# Antibody mutants against mannose-6-phosphate isomerase

The target is mannose-6-phosphate isomerase from unclassified Actinomycetes.

Target sequence: MGGLAQMDEVKAHVAHERDSEVEGWDGIVSWRTLLSADRTPTAGFTVGTAEIKAGSSVEGALHHHTHHEFYYFTSGNGSVYLDGVEEAVEPGAIVFVPGTMPHFVRNTGTETLCFLYAFATDEFAEVEYVFP

Starting antibody Fv, numbered sequentially along each chain: VH: QVQLVQSGAEVKKPGASVKVSCKASGYTFTDYAMEWVRQAPRQGLEWMGEIFKLRNIKRLNQKFKDRVTMTRDTSTSTVYMELSSLRSEDTAVYYCARSKYGDNFDYWGQGTLVTVSS VL: DIVMTQTPLSLSVTPGQPASISCRSSQSLLDSNGNTYLYWYLHKPGQPPQLLIYEVSNRFSGVPDRFSGSGSGTDFTLKISRVEAEDVGVYYCMQGNELLLTFGGGTKVEIK

Folding the sequences together gives this model.
């Protein structure tokens, strides 16, 4: 159960994103935390889902962090900027972002761009996002 | 009742640093981000940046990114803003304000006057 | 950067009369999903700023109904139907449509 003392024991865990709190920045991007050791009895993976609205200004949200990250796209159309190169993404695409690489995700479609993102670390508090 | 209480006024010399605290009460501290806004004498409001809830996410006005550090202490429900390499132009009242989604600054601290003078 | 321009810089109002404050953005605040993140704050003398209006036209809890916001695109207005002595202060608009948040220059409202 998600209410257990997650700092003491790692165990099997099942969750659904509809039960997770929506966070983010109005009109730009929203996200939900699915796995993070401060909220779930898990370790080694920190996972969330994100939604970028069409026409959102996150295109200028170039950032980096030291942890490796991957994206898995579930709906919508977009692109990922990866250190000077922009790659198109569609549902089913997976993108690996090496730590420290400058990157951002762009919604290039007319519908919300939805994707899963994950870090190889225990919890999101360990990931420092650096934005302009 | 939501309350944000800031540390007291500071007088600093150019080149020094200042660290302003903002202690929250009356709500679940980890449900909200904290914004920092300043107002120089006879000037308007200027957004400096945000430190997010539990995630280590910071959104900074580029103008300050090399000089501002924001931290939080969940055990005391306190957020800190440190501005380094102070200049006379940094003389201002510094406010904390909470937000849920980065835009709706519903409750503000009382302000902290920082004076930078030779 | 989105530049927010307020007019007038100051406004002297007879008690009980209406007041109107304009805020113009350098680019449209209407996003592709039909949302606009435009806010109004009041900074009364001796008090911290307070939220009045969120998302163009929604009054924050406890804000009197004499305050109303309107507008779209690049042009926004805050109206006070009957100005009272407690409404004295500097009014600021703010946009939240992009990562860099910017305020208008402020409009000082005084009672004459």
């Amino acid at each position: 159960m998600g209410g257990l003392a997650q700092m003491d024991e790692v165990k099997a865990h099942v969750a659904h994103e509809r039960d997770s709190e929506v966070e983010g920045w109005d009109g730009i991007v929203s996200w939900r935390t699915l796995l993070s050791a401060d909220r779930t009895p898990t370790a080694g993976f920190t996972v969330g889902t994100a939604e970028i609205k069409a026409g959102s200004s996150v295109e200028g949200a170039l950032h980096h962090h030291t942890h490796h990250e991957f994206y898995y796209f579930t709906s919508g159309n977009g692109s990922v900027y990866l250190d000077g190169v922009e790659e198109a993404v569609e549902p089913g695409a997976i993108v690996f972002v090496p730590g420290t690489m400058p990157h951002f995700v762009r919604n290039t479609g007319t519908e919300t761009l939805c994707f899963l993102y994950a870090f190889a670390t225990d919890e999101f508090a360990e990931v420092e996002y650096v934005f302009p | 009742q939501v309350q944000l209480v800031q540390s007291g006024a500071e007088v600093k010399k150019p080149g020094a640093s200042v660290k302003v605290s903002c202690k929250a009460s009356g709500y679940t501290f980890t449900d909200y981000a904290m914004e920092w806004v300043r107002q120089a004498p006879r000037q308007g409001l200027e957004w400096m940046g945000e430190i997010f809830k539990l995630r280590n996410i910071k959104r900074l006005n580029q103008k300050f990114k090399d000089r501002v550090t924001m931290t939080r202490d969940t055990s005391t429900s306190t957020v800190y803003m440190e501005l380094s390499s102070l200049r006379s132009e940094d003389t201002a009242v510094y406010y904390c304000a909470r937000s849920k989604y980065g835009d709706n600054f519903d409750y503000w601290g009382q302000g902290t006057l920082v004076t930078v003078s030779s | 950067d989105i530049v927010m321009t307020q007019t007038p810089l100051s406004l002297s109002v007879t008690p009980g009369q209406p007041a109107s404050i304009s805020c113009r953005s350098s680019q449209s605040l209407l996003d592709s999903n039909g949302n606009t993140y435009l806010y109004w704050y009041l900074h009364k003398p001796g008090q911290p700023p307070q939220l009045l209006i969120y998302e163009v036209s929604n009054r924050f809890s406890g804000v009197p109904d004499r305050f109303s916001g309107s507008g779209s695109g690049t042009d926004f207005t805050l109206k006070i139907s009957r100005v009272e002595a407690e409404d004295v202060g500097v009014y600021y608009c703010m946009q939240g449509n992009e990562l860099l948040l910017t305020f208008g220059g402020g409009t000082k409202v005084e009672i004459k």

All structures and effects on binding are computed rather than measured.

## VL Asn97→Phe

Problem: Does the antibody bind better with VL Asn97→Phe?

Solution: No, it is predicted to bind worse, so the start remains the current lead. The asparagine only grazes target Ile28 and Ser57. The mutant cannot be placed reliably on the target, leaving the cause unclear.

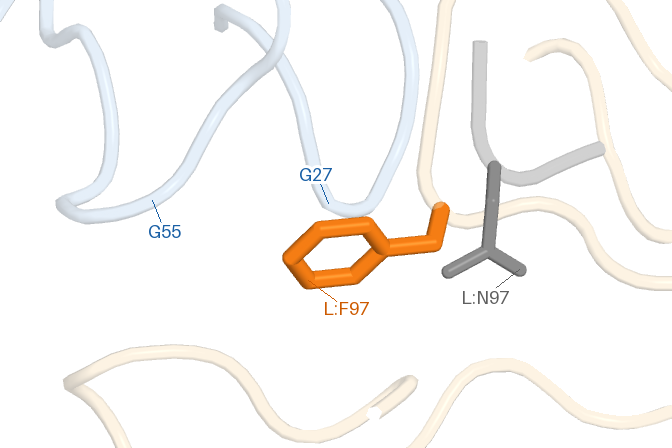
VL Asn97→Phe, with the old side chain gray, the new one orange, and target Gly27 and Gly55 blue. Here and below, any dashes link polar atoms that lie close in one sampled model; the text follows the consensus of the predictions, so the two can differ.

## VH Arg55→Met and VL Leu99→Met

Problem: Should I prioritize VH Arg55→Met with VL Leu99→Met?

Solution: Yes, predicted binding rises, and this becomes the current lead. In CDR-H2, VH Met55 keeps arginine's contacts with target Trp31 and Phe124, adds Glu23, and gives up packing and a hydrogen bond with Tyr117. In CDR-L3, VL Met99 retains target Trp25 and Ile28 while trading Ala61 for Gly60 and Phe131. Flexible, nonpolar methionine may suit these aromatic surroundings, though neither mutation can be credited alone.

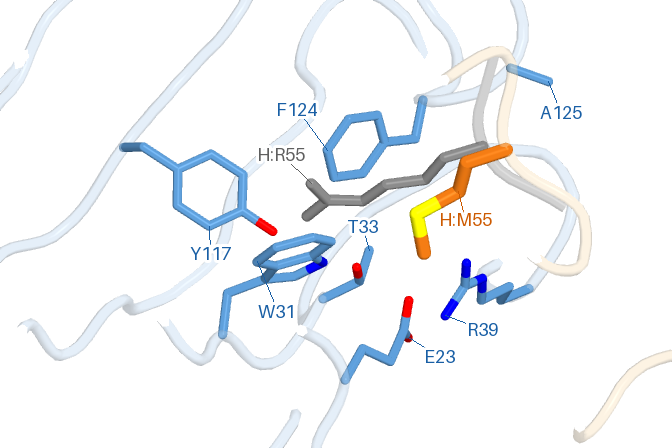
VH Arg55→Met with target Glu23, Trp31, Tyr117 and Phe124.

## VH Phe52→Ser

Problem: Would VH Phe52→Ser make a stronger or weaker candidate?

Solution: Far weaker, the prediction suggests. This CDR-H2 ring rests against target Glu23, Gly24, Trp25 and Trp31. The mutant yields no dependable complex, probably because small, polar serine cannot replace that packing.

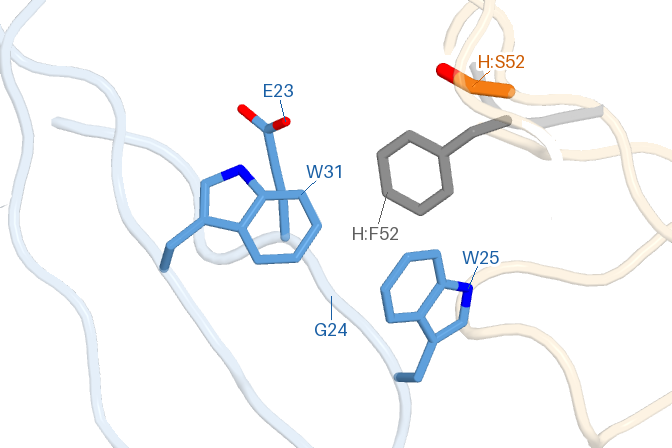
VH Phe52→Ser overlaid on the parent's pose, with target Glu23, Gly24, Trp25 and Trp31.

## VH Leu54→Asn

Problem: Does VH Leu54→Asn improve binding?

Solution: Yes, modelled binding is better, and the mutation joins the current lead. Both residues merely brush target Ala125, and VH Phe52 loses contact with target Glu23, so the contacts do not explain the gain. A polar residue may simply suit this edge of CDR-H2.

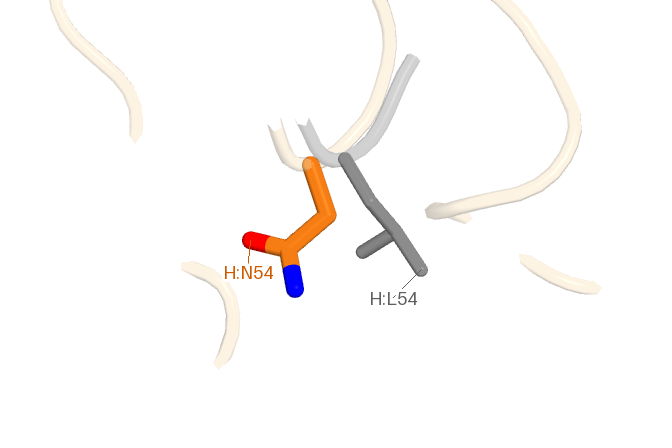
VH Leu54→Asn, with no target residue close enough to draw.

## VL Asn35→Asp and Asn97→Phe

Problem: Is VL Asn35→Asp with VL Asn97→Phe worth prioritizing?

Solution: Yes, computed binding rises, and both carry forward. In CDR-L1, VL Asp35 turns a glancing contact with target Lys53 into a salt bridge, and VL Asp31 gains one to the same lysine. VL Phe97 now lies against target Ser57. Since that phenylalanine alone hurt the starting design, charge pairing is the likelier cause, although the backgrounds differ.

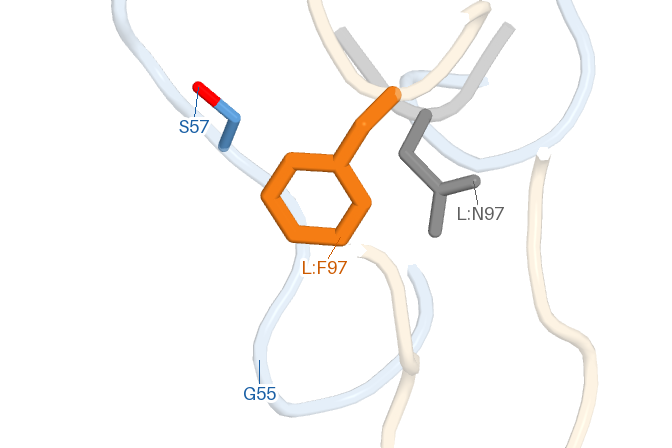
VL Asn97→Phe with target Gly55 and Ser57.

## VH Asn56→Pro and Asp103→Ile

Problem: Is the mutant with VH Asn56→Pro and Asp103→Ile stronger or weaker?

Solution: It is predicted to be much weaker, with no trustworthy placement. VH Asn56 contacts target Glu128 and shares a backbone hydrogen bond with target Tyr129, a pairing proline could distort. In CDR-H3, VH Asp103 touches target Asp26 despite their like charges. Either mutation could be responsible.

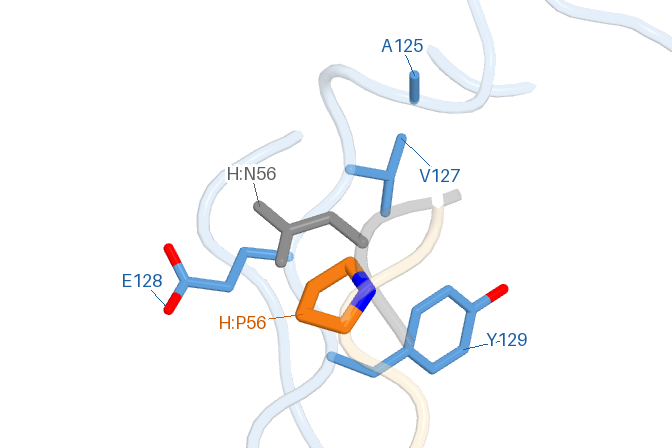
VH Asn56→Pro with target Glu128 and Tyr129.

## VH Asn56→Ser and Asp103→Glu

Problem: Does the antibody bind better with VH Asn56→Ser and Asp103→Glu?

Solution: No, predicted binding is far worse, and the binding mode is uncertain. Serine may not hold the loop against target Tyr129 as asparagine does, while glutamate keeps a negative charge that could repel target Asp26. Their effects cannot be separated.

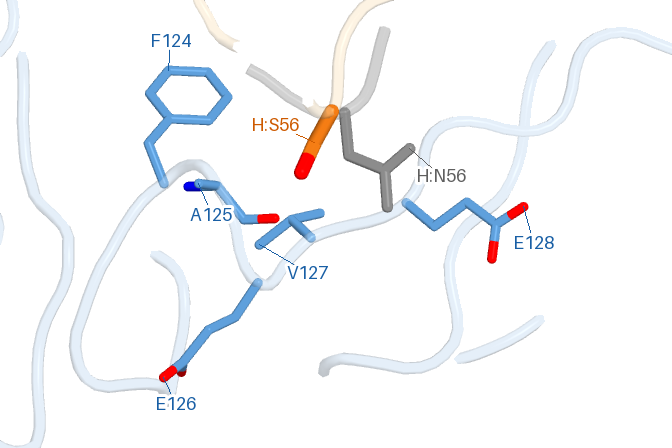
VH Asn56→Ser overlaid on the parent's pose, with target Phe124 through Glu128.

## VH Arg59→Met

Problem: Should I prioritize VH Arg59→Met?

Solution: No, expected binding falls. This CDR-H2 arginine lies against target Trp25, whereas methionine meets target Phe131 instead. VL Met99 also loses target Gly60 and Phe131. Arginine's flat, cationic tip may be the better partner for the tryptophan ring.

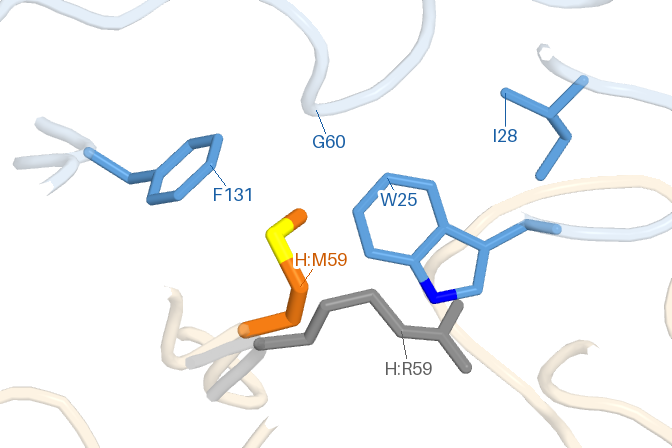
VH Arg59→Met with target Trp25, Gly60 and Phe131.

## VL Val56→Ala and Gly96→Thr

Problem: Would VL Val56→Ala with Gly96→Thr be a stronger or weaker candidate?

Solution: Stronger, by prediction, and both enter the current lead. VL position 56, in CDR-L2, has no lasting target contact either way. In CDR-L3, VL Thr96 skims target Asp26, as glycine does, and also Ile28. Some contacts disappear, including VH Asp103 packing with target Asp26. The contacts offer no clear explanation, though replacing glycine might steady the loop.

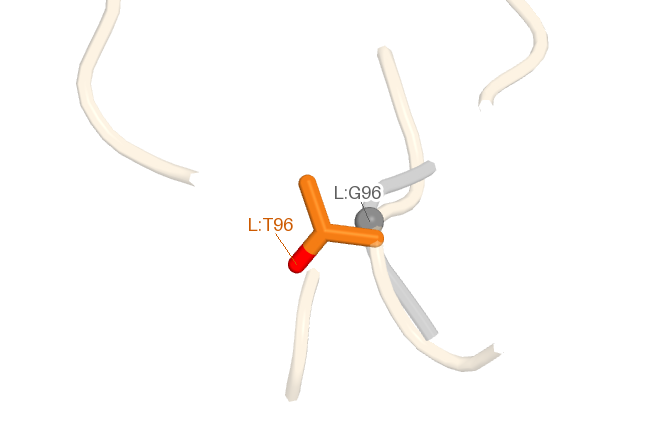
VL Gly96→Thr, with no target residue close enough to draw.

## VH Arg59→Phe

Problem: Does VH Arg59→Phe give better binding?

Solution: No, computed binding is far worse, and no reliable complex emerges. Like methionine, phenylalanine removes the positive charge beside target Trp25, suggesting that nonpolar bulk cannot stand in for arginine.

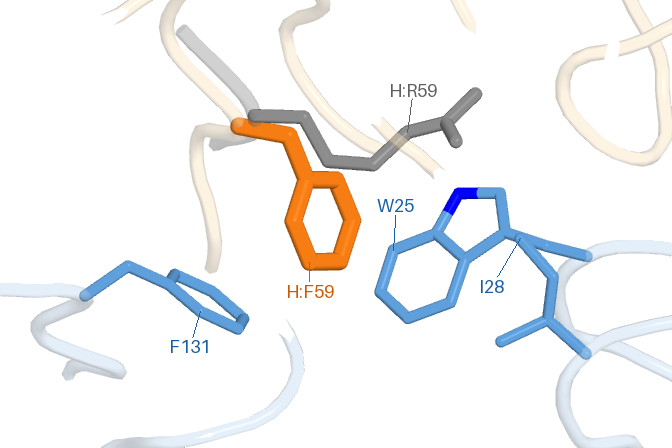
VH Arg59→Phe overlaid on the parent's pose, with target Trp25, Ile28 and Phe131.

## VH Asn56→Ile

Problem: Does VH Asn56→Ile deserve priority?

Solution: No, predicted binding falls sharply, and the mutant cannot be positioned with confidence. This mutation isolates VH Asn56. Although its hydrogen bond to target Tyr129 uses the backbone, asparagine readily adopts unusual turn conformations and may support the loop shape that bond needs.

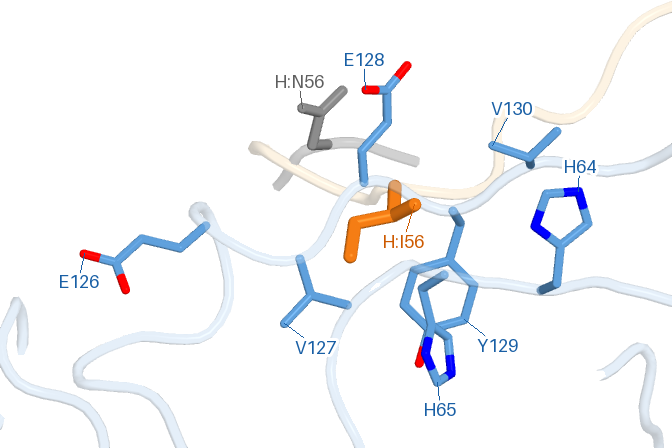
VH Asn56→Ile overlaid on the parent's pose, with target Val127, Glu128 and Tyr129.

## VL Thr96→Ile and Glu98→Leu

Problem: Do VL Thr96→Ile and Glu98→Leu strengthen or weaken the candidate?

Solution: They are expected to weaken it greatly. VL Ile96 presses on target Asp26, and VL Leu98 keeps glutamate's contact with target Glu59. Several VH contacts appear, but VL Met99 loses target Trp25. That loss, or nonpolar groups placed against acidic residues, may outweigh the gains.

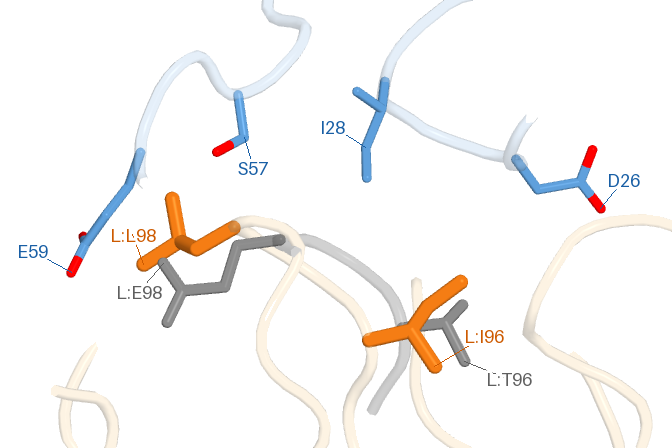
VL Thr96→Ile and Glu98→Leu with target Asp26, Ile28, Ser57 and Glu59.

## VH Asn54→Pro and Tyr101→Leu

Problem: Is binding better with VH Asn54→Pro and Tyr101→Leu?

Solution: No, it is modelled as far worse. In CDR-H3, VH Leu101 preserves tyrosine's packing with target Val22 and Asp26 and its backbone bond to the latter. VH Pro54 stays peripheral, but VH Phe52 loses target Gly24, Trp25 and Trp31. Either mutation might have dislodged that ring.

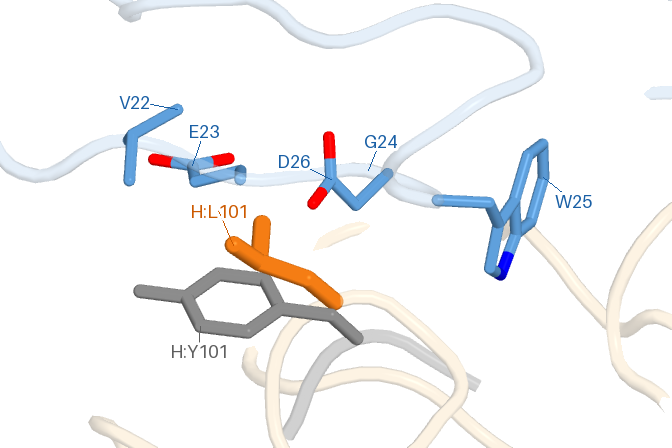
VH Tyr101→Leu with target Val22 through Asp26.

## VL Ser32→Met and Tyr37→Gln

Problem: Should I prioritize VL Ser32→Met with Tyr37→Gln?

Solution: No, predicted binding drops steeply. In CDR-L1, methionine still touches target Ala54 but lacks serine's hydrogen bonds to its backbone. Glutamine hardly reaches target Asp26 and Gly27, where tyrosine packs, and loses the hydrogen bond to target Lys53. Both losses plausibly contribute.

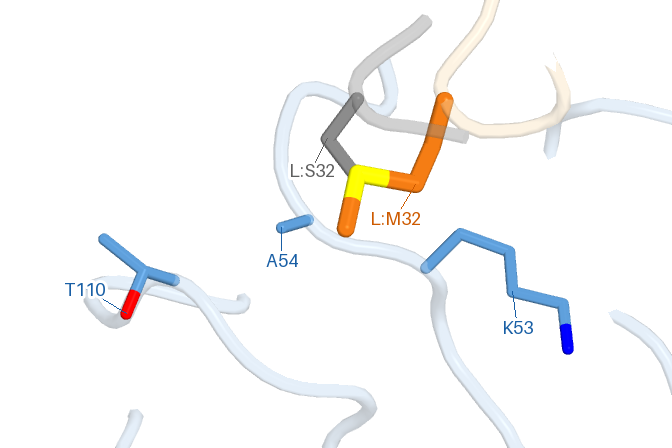
VL Ser32→Met with target Lys53, Ala54 and Thr110.

## VH Asp103→Arg and VL Ser32→Ile

Problem: Would VH Asp103→Arg with VL Ser32→Ile be stronger or weaker?

Solution: Weaker, the prediction suggests. Arginine replaces a like-charge pairing with a salt bridge to target Asp26, but isoleucine forfeits serine's hydrogen bonds to target Ala54. The lost bonds may cost more than the bridge provides, though arginine alone is untested.

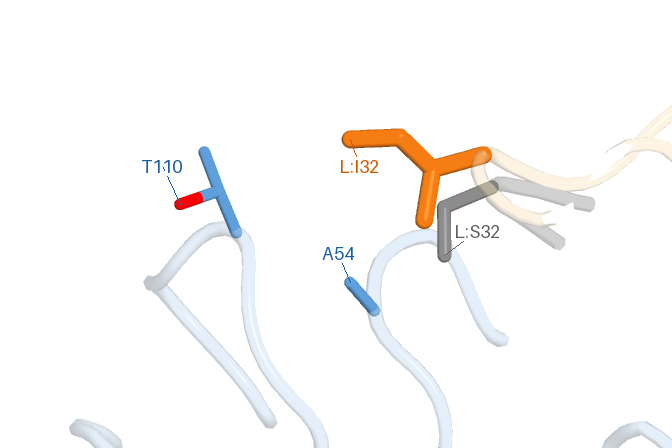
VL Ser32→Ile with target Ala54 and Thr110.

## VH Ile57→Trp and VL Asn33→Tyr

Problem: Does the antibody bind better with VH Ile57→Trp and VL Asn33→Tyr?

Solution: No, computed binding is far worse, with no convincing fit. VH Ile57 nestles among target Trp25, Trp31 and Tyr129, while VL Asn33 only grazes target Lys53. Tryptophan may overcrowd that aromatic cluster, but the new tyrosine could also contribute.

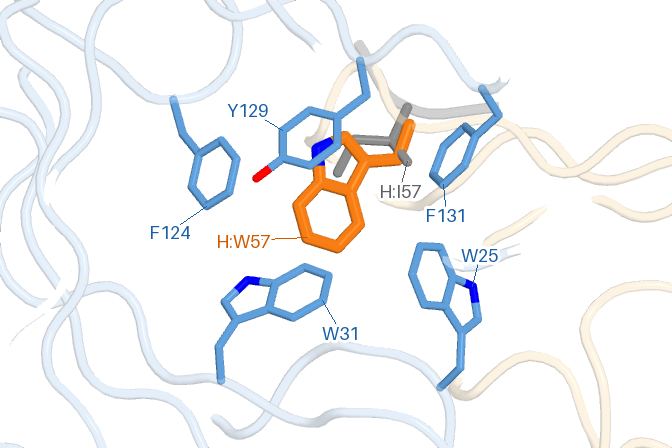
VH Ile57→Trp overlaid on the parent's pose, with target Trp25, Trp31 and Tyr129.

## VH Asn56→Tyr and Arg59→Leu

Problem: Is VH Asn56→Tyr with Arg59→Leu a mutant to prioritize?

Solution: No, expected binding falls heavily, and its placement is unresolved. It replaces both the asparagine paired with target Tyr129 and the arginine beside target Trp25, and the result agrees with the single mutants at these positions.

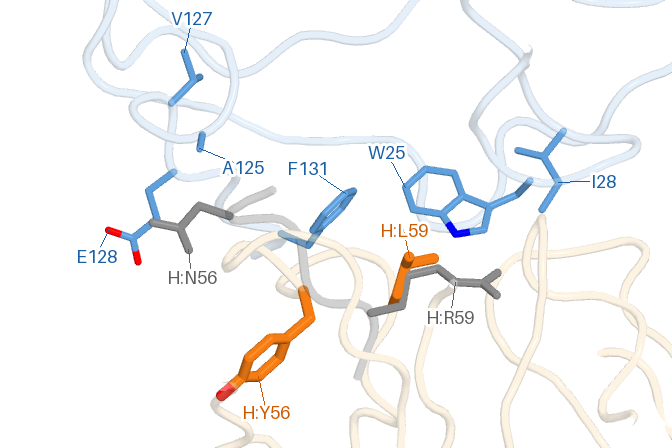
VH Asn56→Tyr and Arg59→Leu overlaid on the parent's pose, with target Trp25, Glu128 and Phe131.

## The resulting design

The best design carries VH Leu54→Asn and Arg55→Met, plus VL Asn35→Asp, Val56→Ala, Gly96→Thr, Asn97→Phe and Leu99→Met. It is predicted to bind far better than the start, with a confidently modelled interface.

Final sequence: VH: QVQLVQSGAEVKKPGASVKVSCKASGYTFTDYAMEWVRQAPRQGLEWMGEIFKNMNIKRLNQKFKDRVTMTRDTSTSTVYMELSSLRSEDTAVYYCARSKYGDNFDYWGQGTLVTVSS VL: DIVMTQTPLSLSVTPGQPASISCRSSQSLLDSNGDTYLYWYLHKPGQPPQLLIYEASNRFSGVPDRFSGSGSGTDFTLKISRVEAEDVGVYYCMQTFEMLLTFGGGTKVEIK

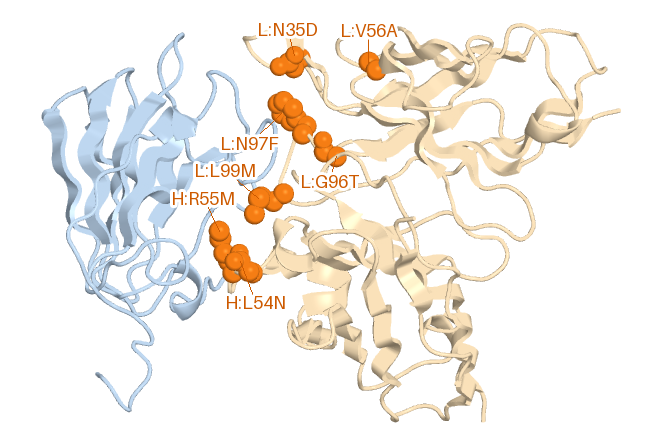
The final complex, with the target pale blue, the antibody pale orange and the changed side chains as orange spheres.

## What this target wants

The predictions favor close packing by CDR-H2 around target Trp25, Trp31 and Tyr129: an aromatic ring at VH Phe52, a moderately sized aliphatic group at VH Ile57, a cation at VH Arg59, and VH Asn56 for backbone pairing. Methionines at VH 55 and VL 99 are favored as a pair, and asparagine is preferred to leucine at peripheral VH 54.

In CDR-L1, they favor polar partners: VL Asp31, Asp35 and Tyr37 around target Lys53, and small VL Ser32 hydrogen-bonding to target Ala54. VL Asp35, Ala56, Thr96 and Phe97 are supported only by paired mutations.

They argue against shrinking VH Phe52, replacing VH Asn56 or making VH Arg59 nonpolar. Double mutants also caution against added bulk at VH 57 or VL 32, and against nonpolar residues at VL 96 and 98. New contacts seem a poor trade when they cost packing against target Trp25 or hydrogen bonds to the target's backbone.